Antibody designs against a bacterial alkylphosphonate uptake protein

The target, an alkylphosphonate uptake protein from bacteria: METKDCNGNILQAGDTVQPIKDLAVKGSSQVFKKGEAIKKIRLTDDPELVEIKGVYLRTEFLKKRK

The starting antibody Fv: VH: QVQLVQSGAEVKKPGASVKVSCKASGYTFTRSTMHWVRQAPGQGLEWMGYIYISTGDTKYAQNFQDRVTMTRDTSISTAYMELSRLRSDDTAVYYCARYQAIPNDLNDKDYWGQGTTVTVSS VL: DIVMSQSPSSLSASVGDRVTITCKSSQSLLDSSSGINFLAWYQQKPGKSPKLLIYWASTLESGVPDRFSGSGSGTDFTLTISSLQPEDFATYYCQQERNGNTFGQGTKLEIK

The two are predicted to dock like this:
Amino acid sequence: METKDCNGNILQAGDTVQPIKDLAVKGSSQVFKKGEAIKKIRLTDDPELVEIKGVYLRTEFLKKRK
Amino acid sequence: QVQLVQSGAEVKKPGASVKVSCKASGYTFTRSTMHWVRQAPGQGLEWMGYIYISTGDTKYAQNFQDRVTMTRDTSISTAYMELSRLRSDDTAVYYCARYQAIPNDLNDKDYWGQGTTVTVSS
Amino acid sequence: DIVMSQSPSSLSASVGDRVTITCKSSQSLLDSSSGINFLAWYQQKPGKSPKLLIYWASTLESGVPDRFSGSGSGTDFTLTISSLQPEDFATYYCQQERNGNTFGQGTKLEIK
């Protein structure tokens, strides 16, 4: 199963992505801001999720950078 | 079906420690945070802290910083809260509560354990 | 820690009444760049675990009846029950989620 960003571009471990909208988690004040560079992503066993530092992000909200 | 099942009631003497367990089922344990909240008899809710299950990173409420330790064992999907140097005013019901660690996943809900009564008396 | 103050501490009301409960934080709960207010409301009945009603100040949790609503921003927040039902007699807590997760003191809603 290939992990793809919101535009269908293939994501690989180590890629940099950016949110296409502000993303927030209940119970925490952490916000991933639209356009913020999120570096060194890790793939998961779910092709709809990537992981960074224990936080899982849905790929439908992410755009691959360069 | 998501469930959080906590360990049974404890009776402790002042100065002892207690370790409450919270076993999770029905979801991917590592994709969550686990919060611990207590409630003394007739009193309000008091947040104690949380743990990111995937990393083990914690944040504790200031009042518990020097006495509480939160851990987890991902191999058995269980979170733990240990409170040391117990006092009589630590008598309370202790709850675990799971929040999702996936931003903007609107189909997920908070879930709470049934509570664990800890009584501290001489 | 952010201090949360609820008002009133107790309230008597009848079935069908409109009820409002207020919550004030010692610091702003608004993240201005995202527009999110990190404020939640919980309901708790005696002997039961708390139940989340509202998060991010105004977002209704799945399965919660729409007679519950939340409003406010920054430091001042309100929970409203538009037409009180028998099952709504409980204690209600606000909780800030901006820095840690501290609760208000609670508001006990009793039948008149």

We write H: and L: for the antibody's heavy and light chains, and residues without a prefix belong to the target. Numbering is sequential along each chain.

The site has two main parts: a loop from Lys21 to Lys33, and strands carrying Leu49 and Val55 through Arg58. CDR-H3 spans both, while the light chain lies along the loop. Every structure and outcome we discuss is computed, not measured. Each design is made from the best one so far, which we call the template.

1. We begin with H:Ala101 to Tyr and L:Phe38 to Leu. Computed binding goes down. The alanine sits just within reach of Val25, Val55 and Tyr56, and the phenylalanine rests against Ser28, Ser29 and Val31. Tyrosine may crowd the first spot and leucine underfill the second, but the new complex cannot be placed reliably, so this is conjecture.

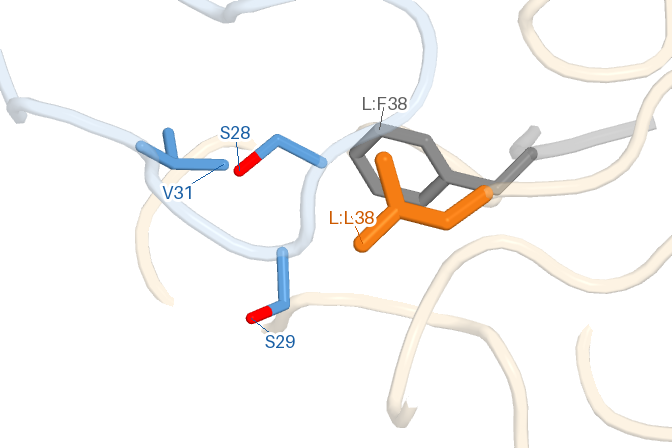
L:Phe38 to Leu, with the old side chain in gray, the new one in orange, and target residues Ser28, Ser29 and Val31 in blue. The close-ups each come from a single predicted structure, whose polar contacts are dashed; the text goes by what most predictions agree on, which may be fewer bonds.

2. Next come H:Arg31 to Gly, H:Asp108 to Gly and L:Ser34 to Thr, and computed binding falls. In the template, the arginine forms a salt bridge with Asp45 and leans on Leu49 and Tyr56, the aspartate's backbone hydrogen-bonds to Lys26, and the serine touches Val31. Glycines remove side chains and may loosen both loops, though again the modelled arrangement is too uncertain to read.

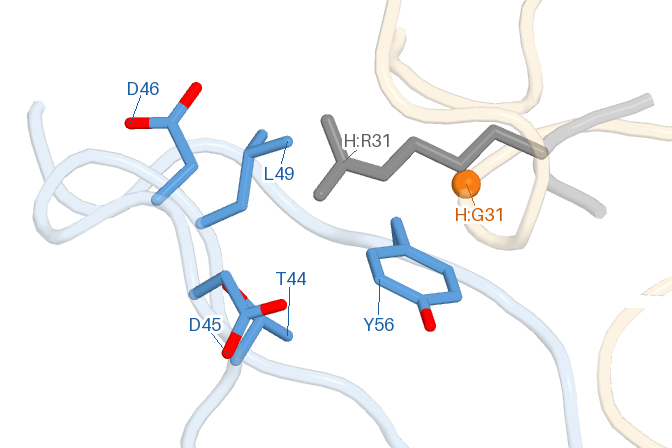
H:Arg31 to Gly, near Asp45, Leu49 and Tyr56.

3. Now a single mutation, H:Pro103 to Ala. Computed binding goes up sharply, and this becomes the template. Proline touches Leu23, Ala24, Val25, Phe32, Val55 and Leu57. Alanine keeps only Leu23 of these, but it has the backbone NH that proline lacks, and it makes a main-chain hydrogen bond with Tyr56. H:Asn104 also gains a bond to the Asp22 backbone. In this version of the loop, backbone fit seems to outweigh hydrophobic contact.

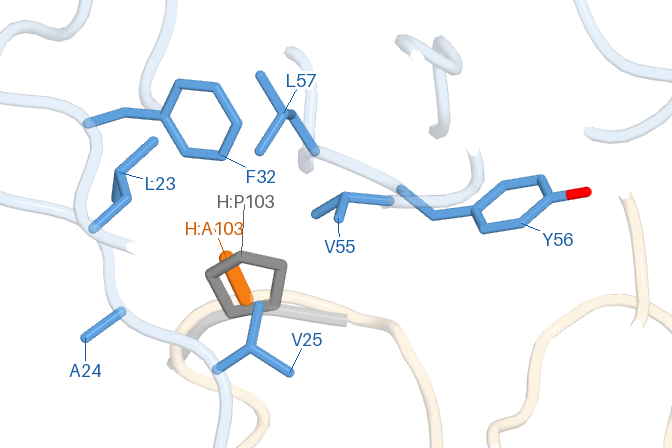
H:Pro103 to Ala, among Leu23, Val25, Phe32, Tyr56 and Leu57.

4. With H:Ala103 to Pro and L:Arg98 to Tyr, computed binding drops. Proline regains most of its hydrophobic neighbours and gives up the bond to Tyr56. The tyrosine holds Ser29 through its backbone just as arginine does, so, given design 3, proline is the likelier cause.

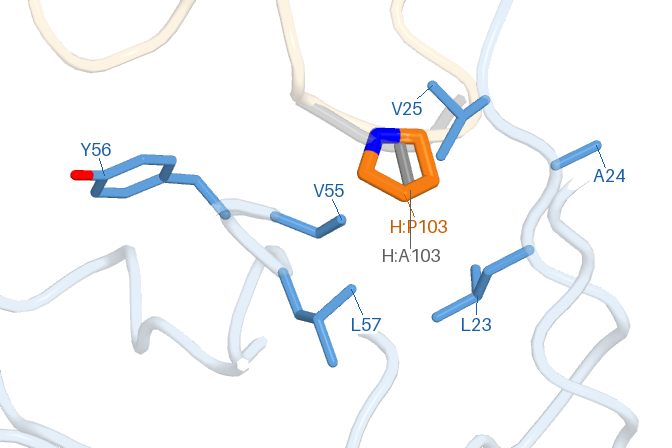
H:Ala103 to Pro, beside Leu23, Val25, Val55 and Tyr56.

5. Here we pair H:Gln100 to Ser with H:Ala103 to Pro. Computed binding rises, and both mutations enter the template. Proline again trades the Tyr56 bond for hydrophobic contact, while serine, like glutamine, only grazes Val25. Around them, H:Asp108 gains a salt bridge with Lys26, H:Tyr50 meets Ser28, and H:Asn104 shifts from the target loop toward Phe61. This design differs from the start only by the serine, which may act indirectly by letting the proline-containing loop settle differently.

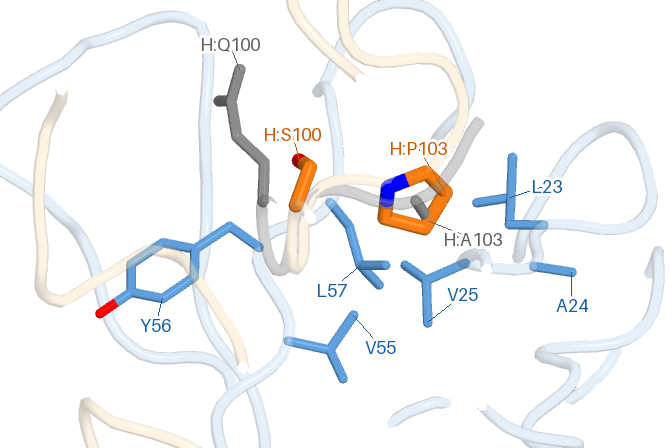
H:Ala103 to Pro and H:Gln100 to Ser, with Leu23, Val25, Tyr56 and Leu57.

6. Take H:Pro103 to Arg, H:Lys109 to Trp and L:Arg98 to Thr together, and computed binding goes down steeply. The new arginine keeps proline's neighbours and adds hydrogen bonds to Gln30 and Tyr56, but it puts a charge in a hydrophobic patch, which may be costly. Tryptophan loses the lysine's faint contact with Lys26, and threonine keeps the backbone bond to Ser29. We cannot separate the three effects.

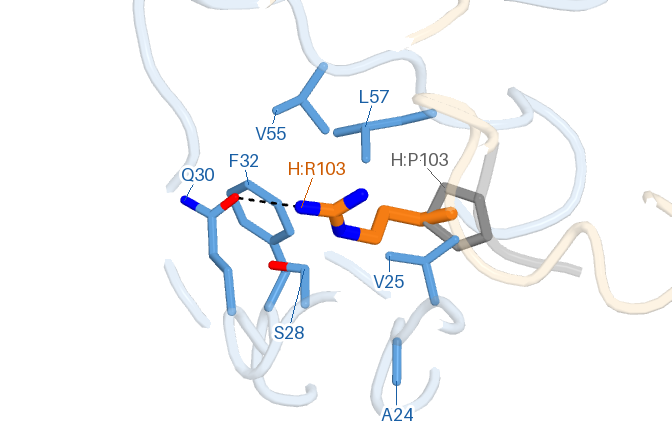
H:Pro103 to Arg, among Val25, Gln30, Phe32, Val55 and Leu57.

7. H:Ile102 to Tyr, on its own, sends computed binding far down. Isoleucine lies against Leu49, Tyr56 and Arg58. Tyrosine keeps the first two but loses Arg58, and H:Asn104 leaves Phe61. The ring is probably too bulky here and displaces the neighbouring stretch of CDR-H3.

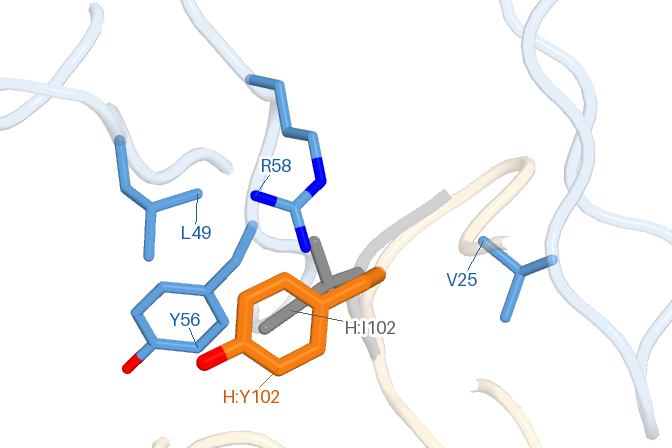
H:Ile102 to Tyr, against Leu49, Tyr56 and Arg58.

8. We combine H:Ile102 to Val, H:Pro103 to Ala and L:Arg98 to Asp. Computed binding holds about level, and the template stays. The smaller valine reaches only Tyr56, alanine again exchanges hydrophobic contact for a main-chain bond, and aspartate keeps the backbone bond to Ser29. H:Asn104 returns toward the target loop, while H:Asp108 loses its salt bridge. Gains and losses may cancel.

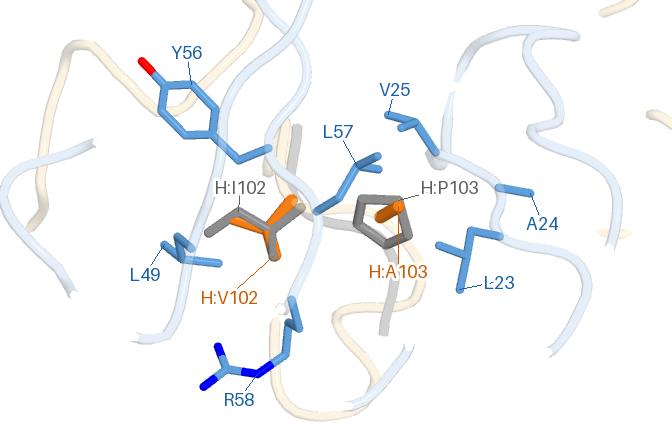
H:Pro103 to Ala and H:Ile102 to Val, with Leu23, Leu49, Tyr56 and Arg58.

9. The mutations are H:His35 to Gln, H:Ser54 to Arg and H:Asp110 to Val. Computed binding goes up, and all three are carried forward. Where histidine simply touches Gly27, glutamine hydrogen-bonds to its backbone. Arginine keeps serine's contact with Tyr56 and reaches Glu51 for a salt bridge, though it also approaches the like-charged Arg42. Valine brushes Lys26, where aspartate has no steady contact, and H:Tyr99 picks up Gly27. Any of these could contribute.

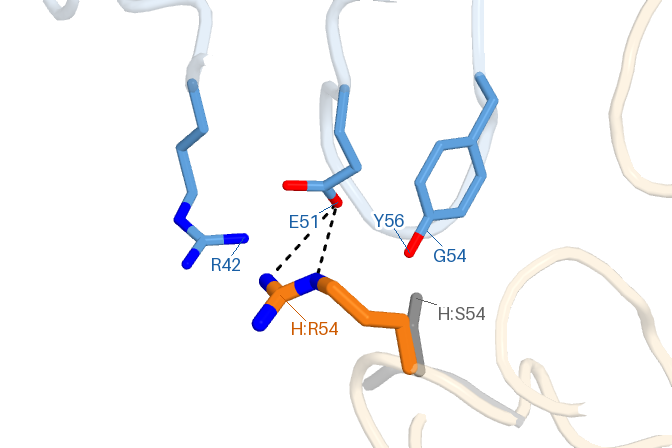
H:Ser54 to Arg, near Arg42, Glu51 and Tyr56.

10. H:Tyr50 to Gln with H:Arg54 to Glu leaves computed binding essentially unchanged, so we keep the template. Glutamine loses the ring's contact with Ser28 and only skims Gly27. Glutamate mirrors arginine, bridging to Arg42 while sitting close to Glu51, and it hydrogen-bonds to Tyr56. Either charge meets both a partner and a repulsion here, which may explain the tolerance.

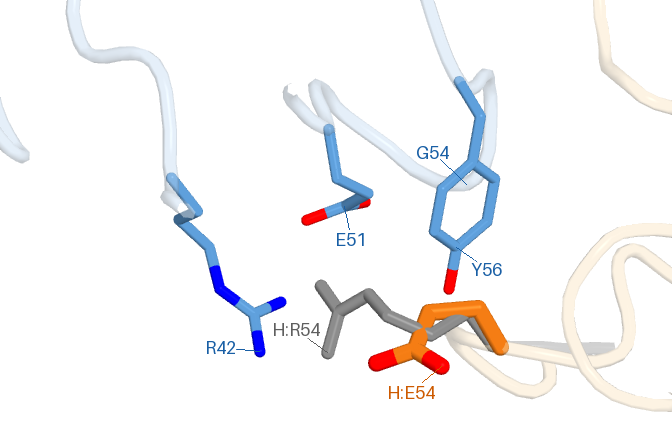
H:Arg54 to Glu, near Arg42, Glu51, Gly54 and Tyr56.

11. Now H:Tyr52 to Glu and H:Arg54 to Asn: computed binding declines. The tyrosine covers Gly54 and Val55, whereas glutamate hardly reaches Lys53. Asparagine gives up the Glu51 bridge but hydrogen-bonds to Tyr56. Nearby, H:Tyr50 and H:Thr55 lose their contacts too. Since H:54 appears tolerant, the missing ring is the more plausible cause.

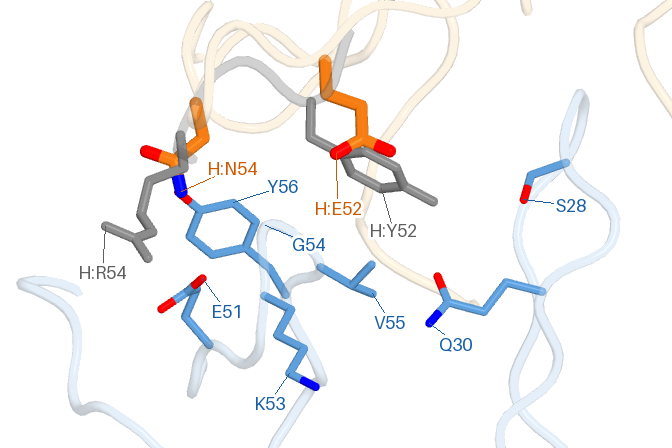
H:Arg54 to Asn and H:Tyr52 to Glu, with Glu51, Lys53, Gly54, Val55 and Tyr56.

12. After H:Arg31 to Gln and H:Thr55 to Glu, computed binding goes down. Glutamine keeps Tyr56 but loses Leu49 and the Asp45 salt bridge. Glutamate retains threonine's contact with Lys53 and bridges to Arg42, yet it lies near Glu51, whose bridge to H:Arg54 breaks. Either mutation could be upsetting the charge pairing.

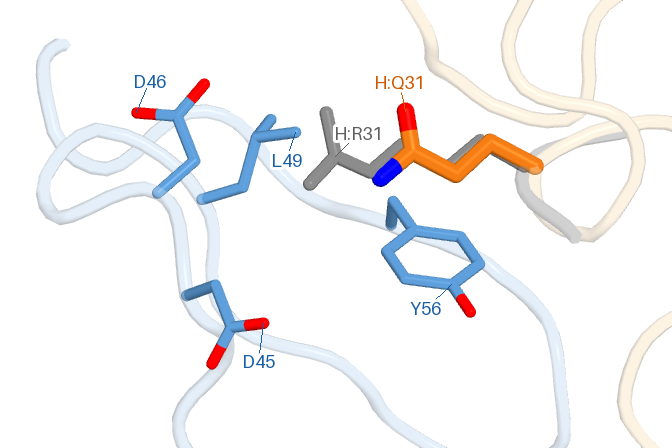
H:Arg31 to Gln, near Asp45, Asp46, Leu49 and Tyr56.

13. In the framework, L:Tyr55 to Asn makes little difference to computed binding and is not kept. Asparagine still touches Lys26, and L:Trp56 now joins it there, perhaps making up for the lost ring. Elsewhere, L:Ser34 slips off Val31.

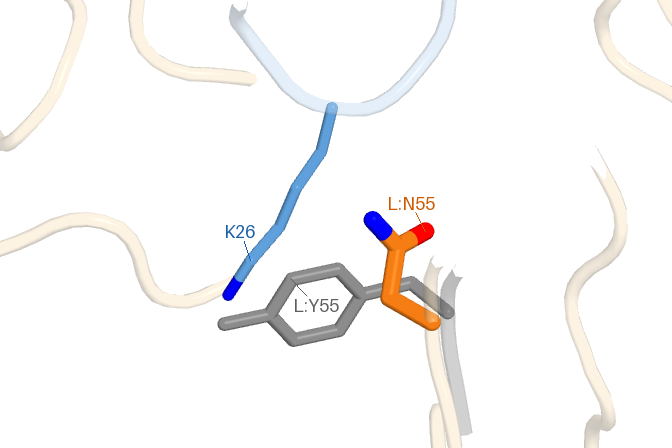
L:Tyr55 to Asn, beside Lys26.

14. Consider H:Arg54 to Ala with H:Asn104 to Asp. Computed binding stays about the same, and the template stands. Alanine keeps only Tyr56, shedding both the attraction to Glu51 and the repulsion from Arg42. Aspartate preserves asparagine's backbone bond to Arg58 and its contact with Phe61, and adds a salt bridge with Lys21. Both effects may be small, or they may offset each other.

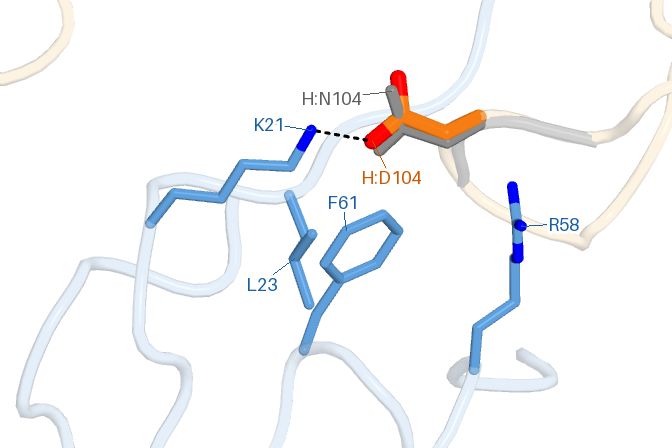
H:Asn104 to Asp, with Lys21, Arg58 and Phe61.

15. We turn to H:Ser100 to Asn, H:Asp108 to Tyr and L:Glu97 to Leu. Computed binding falls a long way. Tyrosine keeps the backbone bond to Lys26 but cannot form aspartate's salt bridge. Leucine rests against Gly27 and Ser28 without glutamate's hydrogen bonds to Gly27 and Ser29. Asparagine, like serine, makes only glancing contact, though H:Asn104 swings away from Arg58 and Phe61. Both the lost polar bonds and a reshaped CDR-H3 are reasonable suspects.

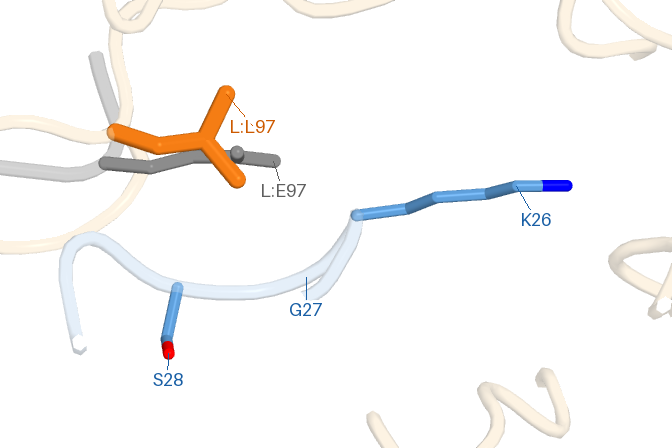
L:Glu97 to Leu, beside Lys26, Gly27 and Ser28.

16. With H:Arg54 to Ser and H:Thr55 to Ile, computed binding scarcely moves, and neither mutation is kept. Serine touches only Tyr56, isoleucine adds Gly54 to the existing Lys53 contact, and H:Arg31 gains a salt bridge with Asp46. The Glu51 bridge again looks replaceable.

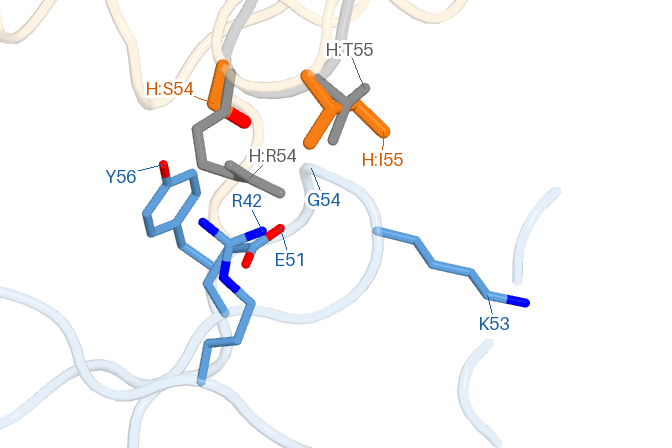
H:Arg54 to Ser and H:Thr55 to Ile, with Arg42, Glu51, Lys53, Gly54 and Tyr56.

The best overall is design 9, whose computed binding is far above that of the start. It carries H:His35 to Gln, H:Ser54 to Arg, H:Gln100 to Ser and H:Asp110 to Val, and its interface is predicted with confidence.

Its sequence: VH: QVQLVQSGAEVKKPGASVKVSCKASGYTFTRSTMQWVRQAPGQGLEWMGYIYIRTGDTKYAQNFQDRVTMTRDTSISTAYMELSRLRSDDTAVYYCARYSAIPNDLNDKVYWGQGTTVTVSS VL: DIVMSQSPSSLSASVGDRVTITCKSSQSLLDSSSGINFLAWYQQKPGKSPKLLIYWASTLESGVPDRFSGSGSGTDFTLTISSLQPEDFATYYCQQERNGNTFGQGTKLEIK

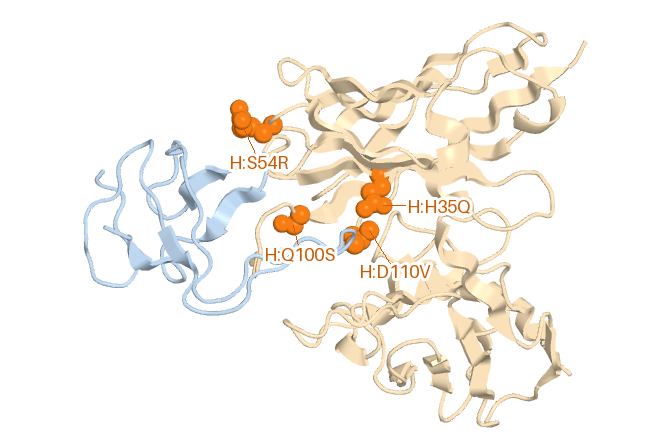
The whole final complex, with the target in pale blue, the antibody in pale orange, and side chains that differ from the start as orange spheres.

So what does this target want? The clearest evidence lies in CDR-H3. The predictions favor a modest aliphatic side chain at H:102, against Leu49 and Tyr56, and a compact nonpolar one at H:103. Alanine is preferred there when H:100 is glutamine, but the best pairing is proline with serine at H:100.

Around that core, the evidence comes from combined mutations and is less certain. The predictions favor keeping H:Asp108 paired with Lys26, hydrogen-bonding side chains at L:97 and H:35 for the Gly27 backbone, H:Arg31 opposite Asp45, and aromatic rings at H:52 and L:38. They allow more freedom at H:54, between two opposite target charges, at L:55, and probably at L:98, which meets the target through its backbone. They disfavor tyrosine at H:102 and, more tentatively, bulk at H:101, a positive charge at H:103, and stripping the target's Lys26 to Ser29 stretch of its polar partners.